# A nanobody against an NYN domain-containing protein

The target was an NYN domain-containing protein: MIVRNKEQRIVVLVDVQNLYYSAKNLYNSRINFKNLLKLAIQSRNLTRAIAYVIKSDINEKESDFFSAINEAGFEVKEKDLQIFPGGNKKGDWDVGIAMDAIRLGQKVDSVILISGDGDYIPVVNYLQQSLGCLVEIIAFGKTCSKNLIDIADSFTDIENFKKDLLFMKKDANHGYSLPRFTSPLSRNASHKPQLK

The starting binder was a 121-residue nanobody: QVQLQESGGGLVQAGGSLRLSCAASGTISSILVSGWYRQAPGKEREFVAAIYYLGRTEYADSVKGRFTISRDNAKNTVYLQMNSLKPEDTAVYYCAVLPGYGRSGDDFDYWGQGTQVTVSS

Predicted structure:
């Protein structure tokens, strides 16, 4: 049983590339990082919030994007995209995020990892078993590793909060969705009112 | 466990008002979504209103402009102010909550037992 309370110390770690491409590919949209941070914190005691980004080339769109993330309340950690002979590109934060999660997890009650990447499963297990941390996952359910959801102490599906967490691009033709859990037509509508 | 207790239902004349309350008790960390559904005799349960963690609200088209959902986080209570009531609003009203822990909301939704609202013409 997981109990969140206002005195819990938390850290928030965001794998920006994972989140960015899920939002773009699924919904042609951008992340509202300010609202994402508020939802992740849930009125608890935030120690640090870190967003991990890959810097590809100098351009104003990328600089504005990183600035917006910082203005939302995140420390921004940058890593250069490396291009090797033959045109292969290398740039991910998986190991860096895992090492930061271990280091920061020693001082918090819960680590909130905002990524759907199943490669984090080993560090999630370590945080839970060796440090006694709760590990909370926030991600897009459609692209999140099922095994990551299964081992997490909590999973928040961004798709239940699209209107809060996603900006539509200037063409706002996309529609509305009712709350999934509150719709009579939702899947798994086997939940019943308590009988007398 | 989370338990939900609805109150404020009753009999009212068309054009009148009622205020429903839903108090959540038990082991509660936080509430991501609170809402109201209703079920009239012989009909399927239908969505009425919801309020999300960040304060956004949604309403069924049939109640927009007449009903207002609100909450008091200190009391873990959600309200439904129902104005300009019509006989078509007659139903059992159910409170529903998605808590801020566990798996996706479909597996951990909590429902109240319901409160009757009857609107006479």
């Amino acid at each position: 049983m997981i109990v969140r309370n206002k005195e819990q110390r938390i850290v928030v770690l965001v794998d920006v590339q994972n989140l960015y491409y899920s939002a773009k590919n699924l919904y042609n949209s951008r992340i509202n990082f300010k609202n994402l941070l508020k939802l992740a914190i849930q009125s608890r005691n935030l120690t640090r919030a870190i967003a991990y980004v890959i810097k590809s080339d100098i351009n104003e769109k990328e600089s504005d994007f990183f600035s917006a993330i910082n203005e939302a309340g995140f420390e921004v950690k940058e890593k250069d995209l490396q291009i090797f002979p033959g045109g292969n590109k290398k740039g991910d934060w998986d190991v860096g995020i895992a090492m930061d999660a271990i280091r920061l997890g020693q001082k918090v009650d819960s680590v909130i990892l905002i990524s759907g990447d199943g490669d984090y499963i080993p560090v999630v297990n370590y945080l839970q078993q060796s440090l006694g941390c709760l590990v909370e996952i926030i991600a897009f359910g459609k692209t999140c590793s099922k095994n990551l959801i299964d081992i997490a102490d909590s999973f928040t599906d961004i798709e239940n909060f699209k209107k809060d967490l996603l900006f539509m691009k200037k063409d706002a033709n996309h529609g509305y969705s009712l709350p999934r859990f509150t719709s009579p037509l939702s899947r798994n509508a086997s939940h019943k009112p308590q009988l007398k | 466990q989370v338990q939900l207790q609805e109150s404020g239902g009753g009999l009212v004349q068309a054009g009148g008002s009622l205020r429903l309350s839903c108090a959540a008790s038990g082991t509660i960390s936080s509430i991501l979504v609170s809402g109201w559904y209703r079920q009239a005799p012989g009909k399927e349960r239908e969505f009425v209103a919801a309020i999300y963690y960040l304060g956004r609200t949604e309403y069924a088209d049939s109640v927009k402009g007449r009903f207002t959902i609100s909450r008091d986080n200190a009391k873990n209570t959600v309200y439904l102010q129902m104005n300009s009531l019509k006989p078509e609003d007659t139903a059992v009203y159910y409170c529903a909550v998605l808590p801020g822990y566990g798996r996706s909301g479909d597996d951990f939704d909590y429902w109240g037992q319901g409160t009757q609202v009857t609107v006479s013409s």

The site spanned the target's helical residues N35, K38 and L39, the adjoining loop at Q42 and S43, a helical patch around F161, and a loop carrying F181. Numbering is sequential along each chain and follows no antibody scheme.

All structures and outcomes were computed, and none was confirmed by experiment. Each trial made paired replacements in the incumbent, the best binder so far, so neither replacement's effect was isolated.

## CDR2 and the CDR3 edge

Trial 1 made L54T/R103I, and predicted affinity fell far below the incumbent's. In CDR2, L54 had rested against target N35, K38 and D164, while R103 in CDR3 had only grazed target I149 and D150. The variant could not be placed reliably. Threonine, shorter and more polar than leucine, may have covered the helical surface poorly.

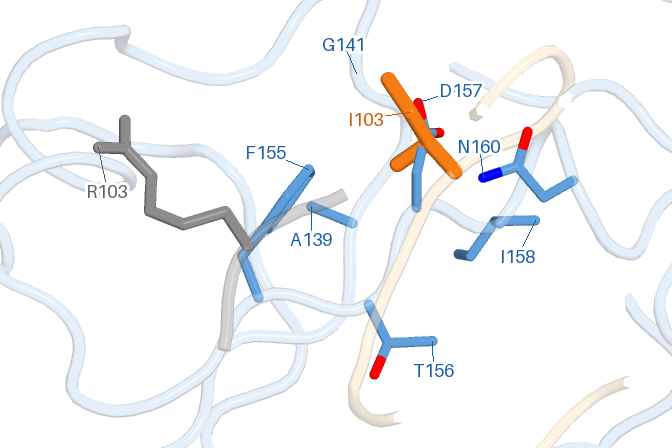
R103I overlaid on the incumbent's pose near target F155, T156 and D157, with the old side chain gray, the new one orange and target residues blue. Each close-up shows one of several predicted models, with close polar atoms joined by dashes; some don't hold up in repeat predictions, and the text doesn't count them.

In trial 2, Y53L/D106N sharply lowered predicted binding. Binder Y53 had lain against target L39 and Q42 and hydrogen-bonded to both the side chain and backbone of S43. Binder D106 had scarcely reached target R180. No dependable pose emerged, plausibly because leucine lacks tyrosine's ring and hydroxyl.

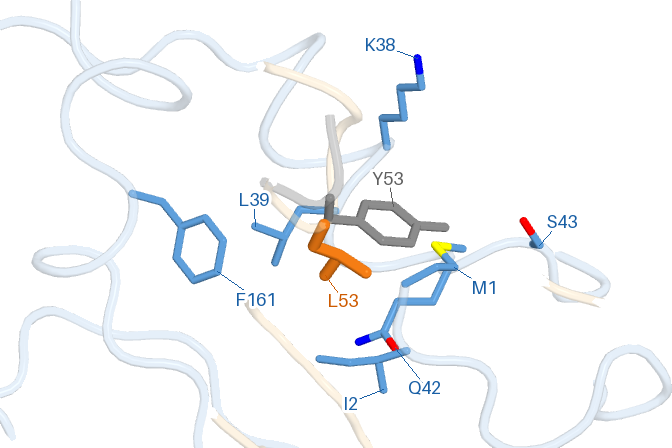
Y53L with target L39, Q42 and S43.

Trial 3's L98R/Y101H probably impaired binding, by a wide predicted margin. Both CDR3 residues had been peripheral, with L98 brushing target F181 and Y101 brushing target I2, R4 and S154. The variant's placement was uncertain, and such faint contacts did not explain so large a loss.

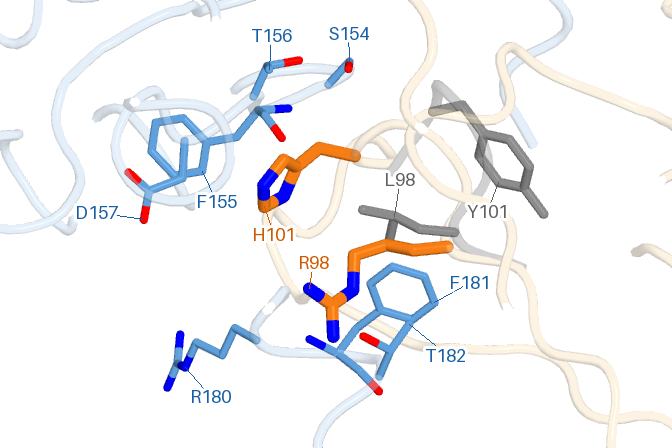
L98R/Y101H overlaid on the incumbent's pose near target S154, R180 and F181.

The R56L/G102Y variant of trial 4 was expected to bind much less tightly than the incumbent. Binder R56 had formed a salt bridge with target D164, despite lying against the like-charged K163. Binder G102 had skimmed target D153, S154 and F155. No convincing complex formed, perhaps because leucine removed the charge pair or tyrosine did not fit where glycine had.

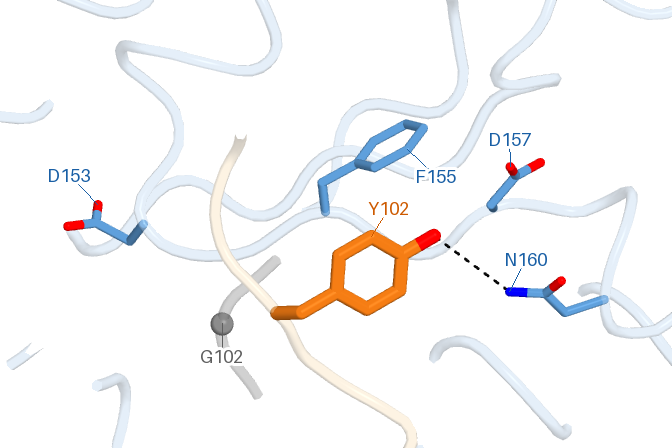
G102Y with target D153, F155, D157 and N160.

In trial 5, the binder bearing L54Q/E58W greatly underperformed the incumbent in the prediction. Binder E58 had formed a salt bridge with target K163, which tryptophan could not keep, and glutamine put an amide where L54 had covered the target's helical surface. Either could explain why the variant had no well-defined pose.

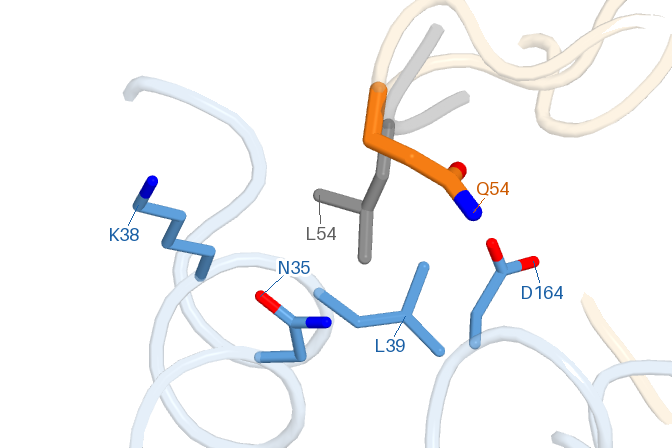
L54Q overlaid on the incumbent's pose near target N35, K38, L39 and D164.

## CDR1 and CDR3

Trial 6, S34M/G100D: predicted binding deteriorated severely versus the incumbent. Binder S34 had lightly touched target F181, and the backbone of binder G100 had hydrogen-bonded to target R4. Aspartate might seem suited to a nearby arginine, but no reliable pose resulted. The loop may have needed glycine's flexibility, or methionine may have been too bulky.

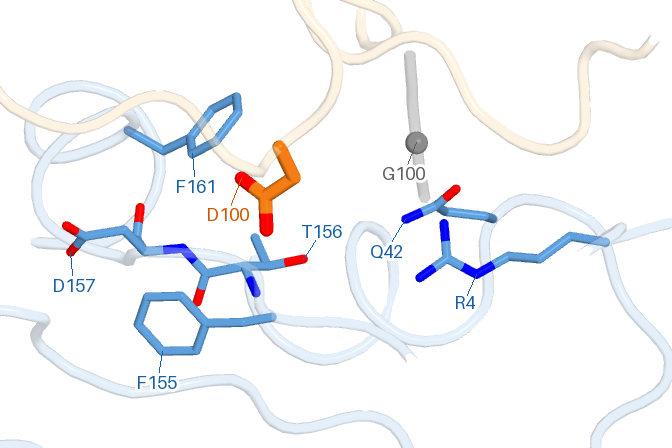
G100D overlaid on the incumbent's pose near target R4, Q42 and D157.

After T27L/V97W in trial 7, modelled affinity dropped steeply relative to the incumbent. Binder T27 had contacted target M1, whereas L27 met V3. Binder V97 had grazed target F181, but W97 found no lasting partner. The pose shifted, bringing binder Y101 onto target D157 and taking binder V33 off F181. The bulky tryptophan may have disturbed the base of CDR3.

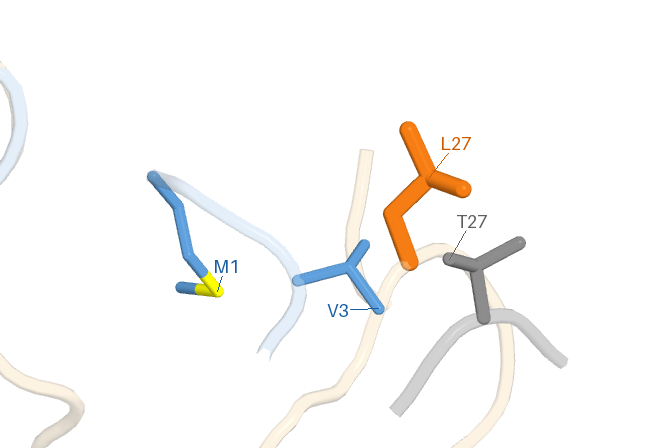
T27L with target M1 and V3.

In trial 8, L32I/D106S lowered computed binding substantially. Binder L32 had leaned on target F161, while binder D106 had made only glancing contact with R180. The variant could not be positioned with confidence. Isoleucine is also hydrophobic but branches nearer the backbone, so shape may have mattered beside F161, although the lost aspartate could also have contributed.

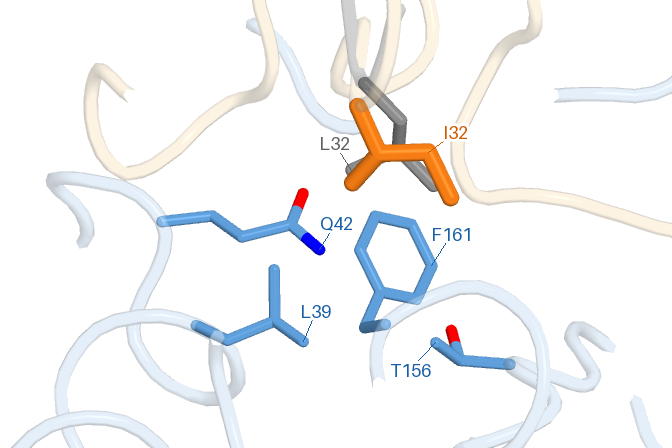
L32I with target L39, Q42, T156 and F161.

Trial 9's T27W/D109G probably improved binding, according to the prediction. Binder position 27 exchanged packing against target M1 for faint contact with I2 and V3. Binder D109 had rested against target F181, whereas G109 had no steady partner, and the pose shifted. Removing a carboxylate from beside an aromatic ring, or loosening CDR3, may have helped, but the new residues' contacts did not explain the gain. Both replacements were carried forward.

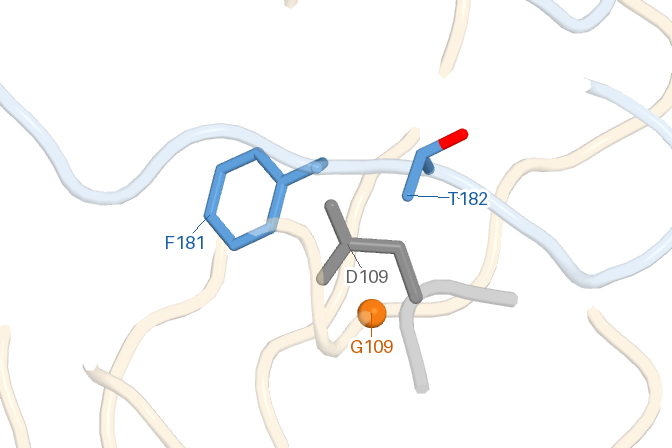
D109G with target F181 and T182.

## The CDR2 tip and CDR3

The L54P/D107L variant of trial 10 was expected to bind far more weakly than the new incumbent. There, binder L54 lay against target N35 and K38, and binder D107 formed a salt bridge with target K196. The variant had no trustworthy pose. Proline could have distorted the CDR2 turn, and leucine could not keep the charge pair.

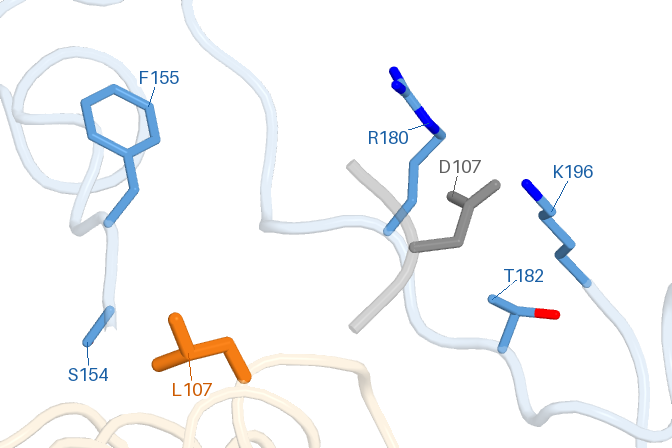
D107L overlaid on the incumbent's pose near target R180, T182 and K196.

In trial 11, the binder bearing Y52I/V97G fell far short of the incumbent in predicted binding. Binder Y52 had packed against target F161 and P179, and V97 had just reached target F181. No clear binding mode remained. Isoleucine may have matched those rings less well than tyrosine, and glycine may have left the base of CDR3 unsupported.

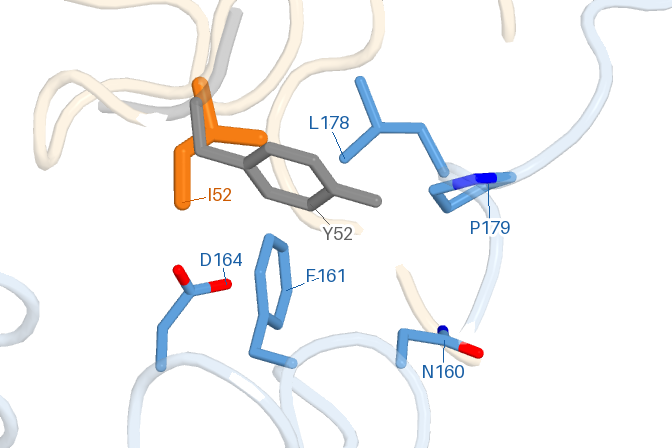
Y52I with target F161, L178 and P179.

Trial 12, L54G/D107F: modelled binding worsened greatly versus the incumbent. Glycine removed the side chain that had covered target N35 and K38, while phenylalanine removed the charge that had paired with target K196. The pose was again unresolved, consistent with a need for at least one of those contacts.

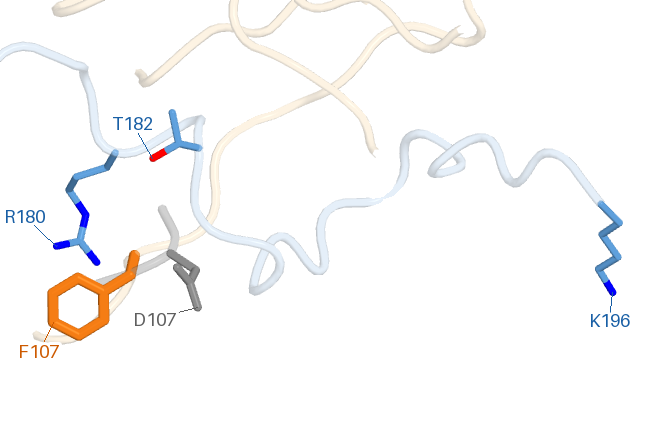
D107F with target R180, T182 and K196.

Following Y53M/L54E in trial 13, predicted affinity decreased heavily from the incumbent's. Methionine could not reproduce binder Y53's hydrogen bond to target S43 or its flat face against L39 and Q42. Glutamate might in principle have paired with target K38, where L54 had packed, but no credible pose supported that idea.

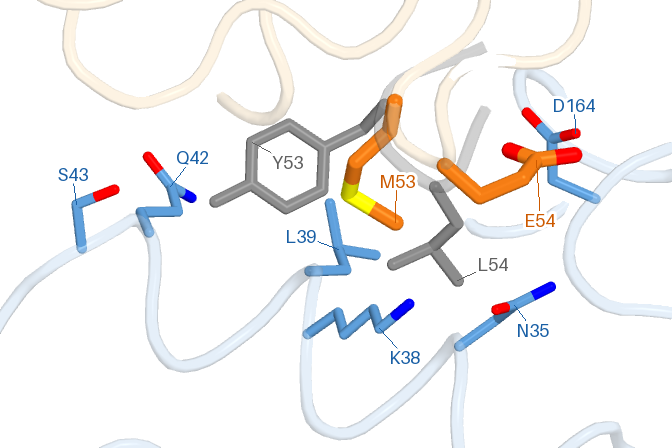
Y53M/L54E with target N35, K38, L39, Q42 and S43.

## The middle of CDR3 and the aromatic contacts

In trial 14, R103F/D106Y raised predicted binding. Binder R103 had hydrogen-bonded to the target backbone at I149 and A152, and binder D106 had formed a salt bridge with target R180. In the shifted pose, F103 merely skimmed target D153, S154 and F155, while Y106 settled against I149 and D150 and hydrogen-bonded to D150. Tyrosine plausibly suited that mixed patch, offering a ring to the isoleucine and a donor to the aspartate.

Elsewhere, binder W27 gained packing with target R4, framework F47 met target Y176, and the backbone of binder Y101 bonded to target Q42. Binder V33 left target F181, and binder G102 lost a backbone hydrogen bond with target F155. The benefit may therefore have come from the wider rearrangement. This variant became the incumbent.

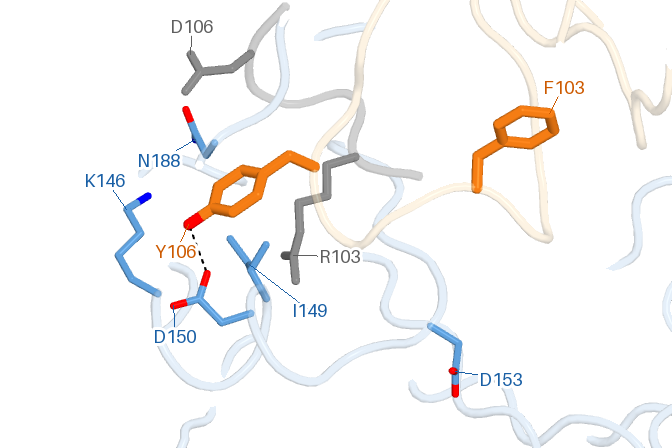
R103F/D106Y near target K146, I149, D150 and D153, with the earlier binder overlaid on the new pose.

Trial 15's S30I/Y106T probably impaired binding, and the computed loss was large. Binder S30 had nestled against target Q42 and hydrogen-bonded to it, whereas I30 only brushed K6 and Q42. Binder T106 kept none of tyrosine's hold on target I149 and D150, perhaps for lack of reach. As the pose shifted, binder W27 moved from target R4 to M1, binder F103 also met M1, and framework W111 lost its bond to the backbone of target T182.

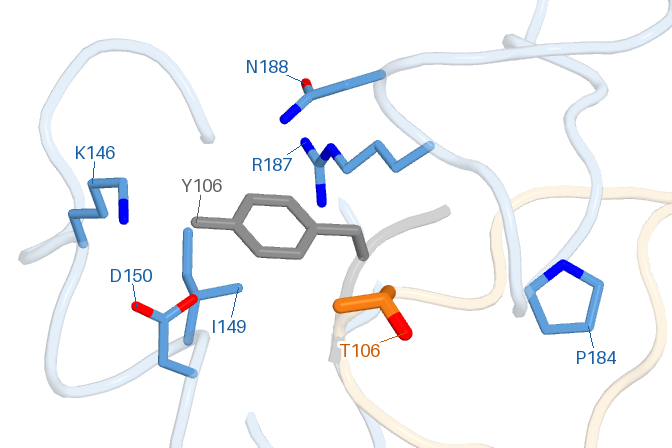
Y106T with target I149, D150, P184 and R187.

The Y53F/F103W variant of trial 16 was expected to bind much less tightly than the incumbent. Binder F53 still touched target L39, but lost Q42 and the hydrogen bonds to S43, meeting F161 and D164 instead. This suggested that the hydroxyl had held the ring in place. Binder W103 packed against target M1, in place of F103's light contacts around S154. Binder W27 lost target R4, binder Y52 lost its bond to the backbone of target S177, and binder L98 traded target P179 for N160.

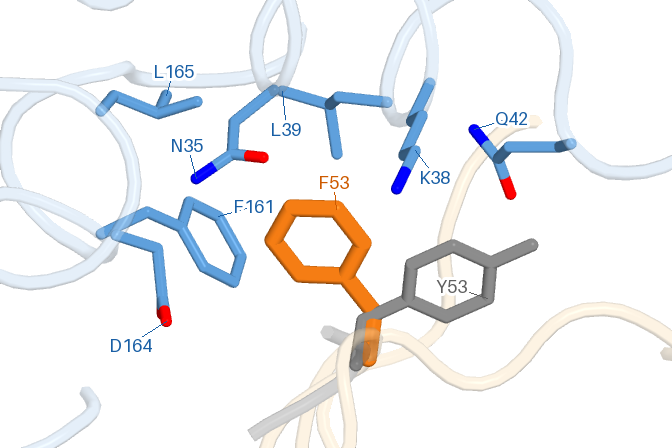
Y53F with target L39, Q42, F161 and D164.

In trial 17, the binder bearing Y52N/F108H trailed the incumbent widely in modelled binding. Binder N52 kept target F161, added L178, and hydrogen-bonded to D164 instead of the S177 backbone. Binder F108 had lain against target R187, but H108 held no stable contact. Binder V33 and Y37 gained contacts with target F181, yet the salt bridge from binder E58 to target K163 disappeared, as did packing of binder F47 and L98 against target L178 and P179, respectively. The new contacts apparently did not compensate.

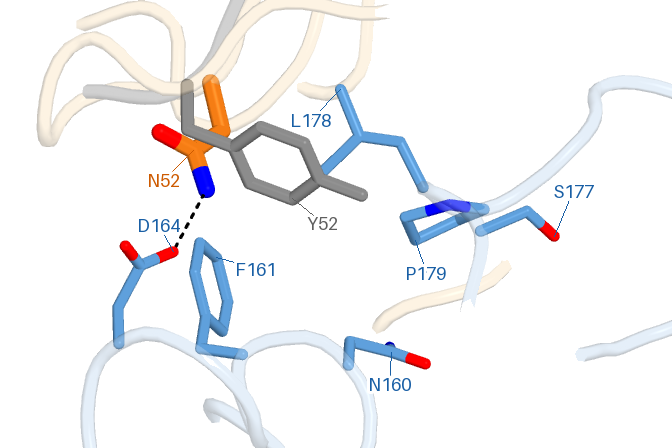
Y52N with target F161, D164, S177 and L178.

## The whole interface

The best design carried T27W/R103F/D106Y/D109G and was predicted to bind far better than the starting nanobody, with a confidently modelled interface.

Its sequence was: QVQLQESGGGLVQAGGSLRLSCAASGWISSILVSGWYRQAPGKEREFVAAIYYLGRTEYADSVKGRFTISRDNAKNTVYLQMNSLKPEDTAVYYCAVLPGYGFSGYDFGYWGQGTQVTVSS

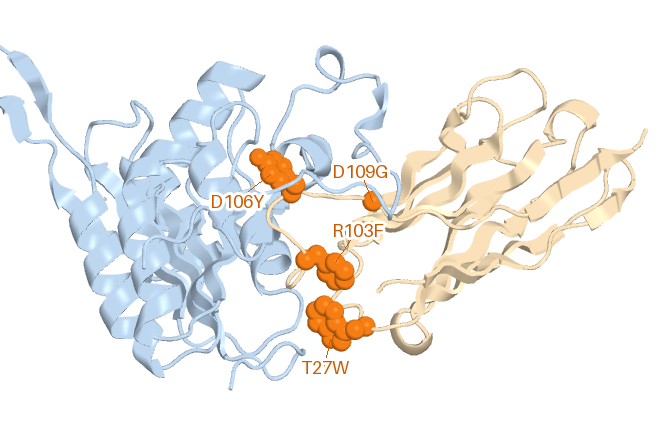
The final complex, with the target pale blue, the binder pale orange and side chains that differ from the start as orange spheres.

The predictions favored keeping CDR2 intact: tyrosine at 52 against target F161, tyrosine at 53 covering L39 and Q42 while bonding to S43, and leucine at 54 over N35 and K38. Beside them, binder R56 and E58 supplied charges complementary to target D164 and K163. In CDR1, the favored design offered a small hydrogen-bonding serine at 30 to target Q42, aliphatic L32 and V33 to F161, and W27 to R4.

The target stretch from Y176 to P184 was met by hydrophobic and aromatic binder residues, namely framework Y37, F47 and W111 with CDR3 A96 and L98. Elsewhere in CDR3, the predictions favored Y101 beside target Q42 and R44, Y106 on target I149 and D150, and F108 against target R187. Binder F103 and G109 arrived in beneficial pairs but made little direct contact.

With the caution that every replacement had a partner, the predictions argued against removing the CDR2 tyrosines or salt bridges, putting a polar residue, glycine or proline at 54, greatly changing the size of V97, or replacing the glycines at 100 and 102. Bulk alone was not rewarded, since variants with tryptophan at 58, 97 or 103 all fared far worse.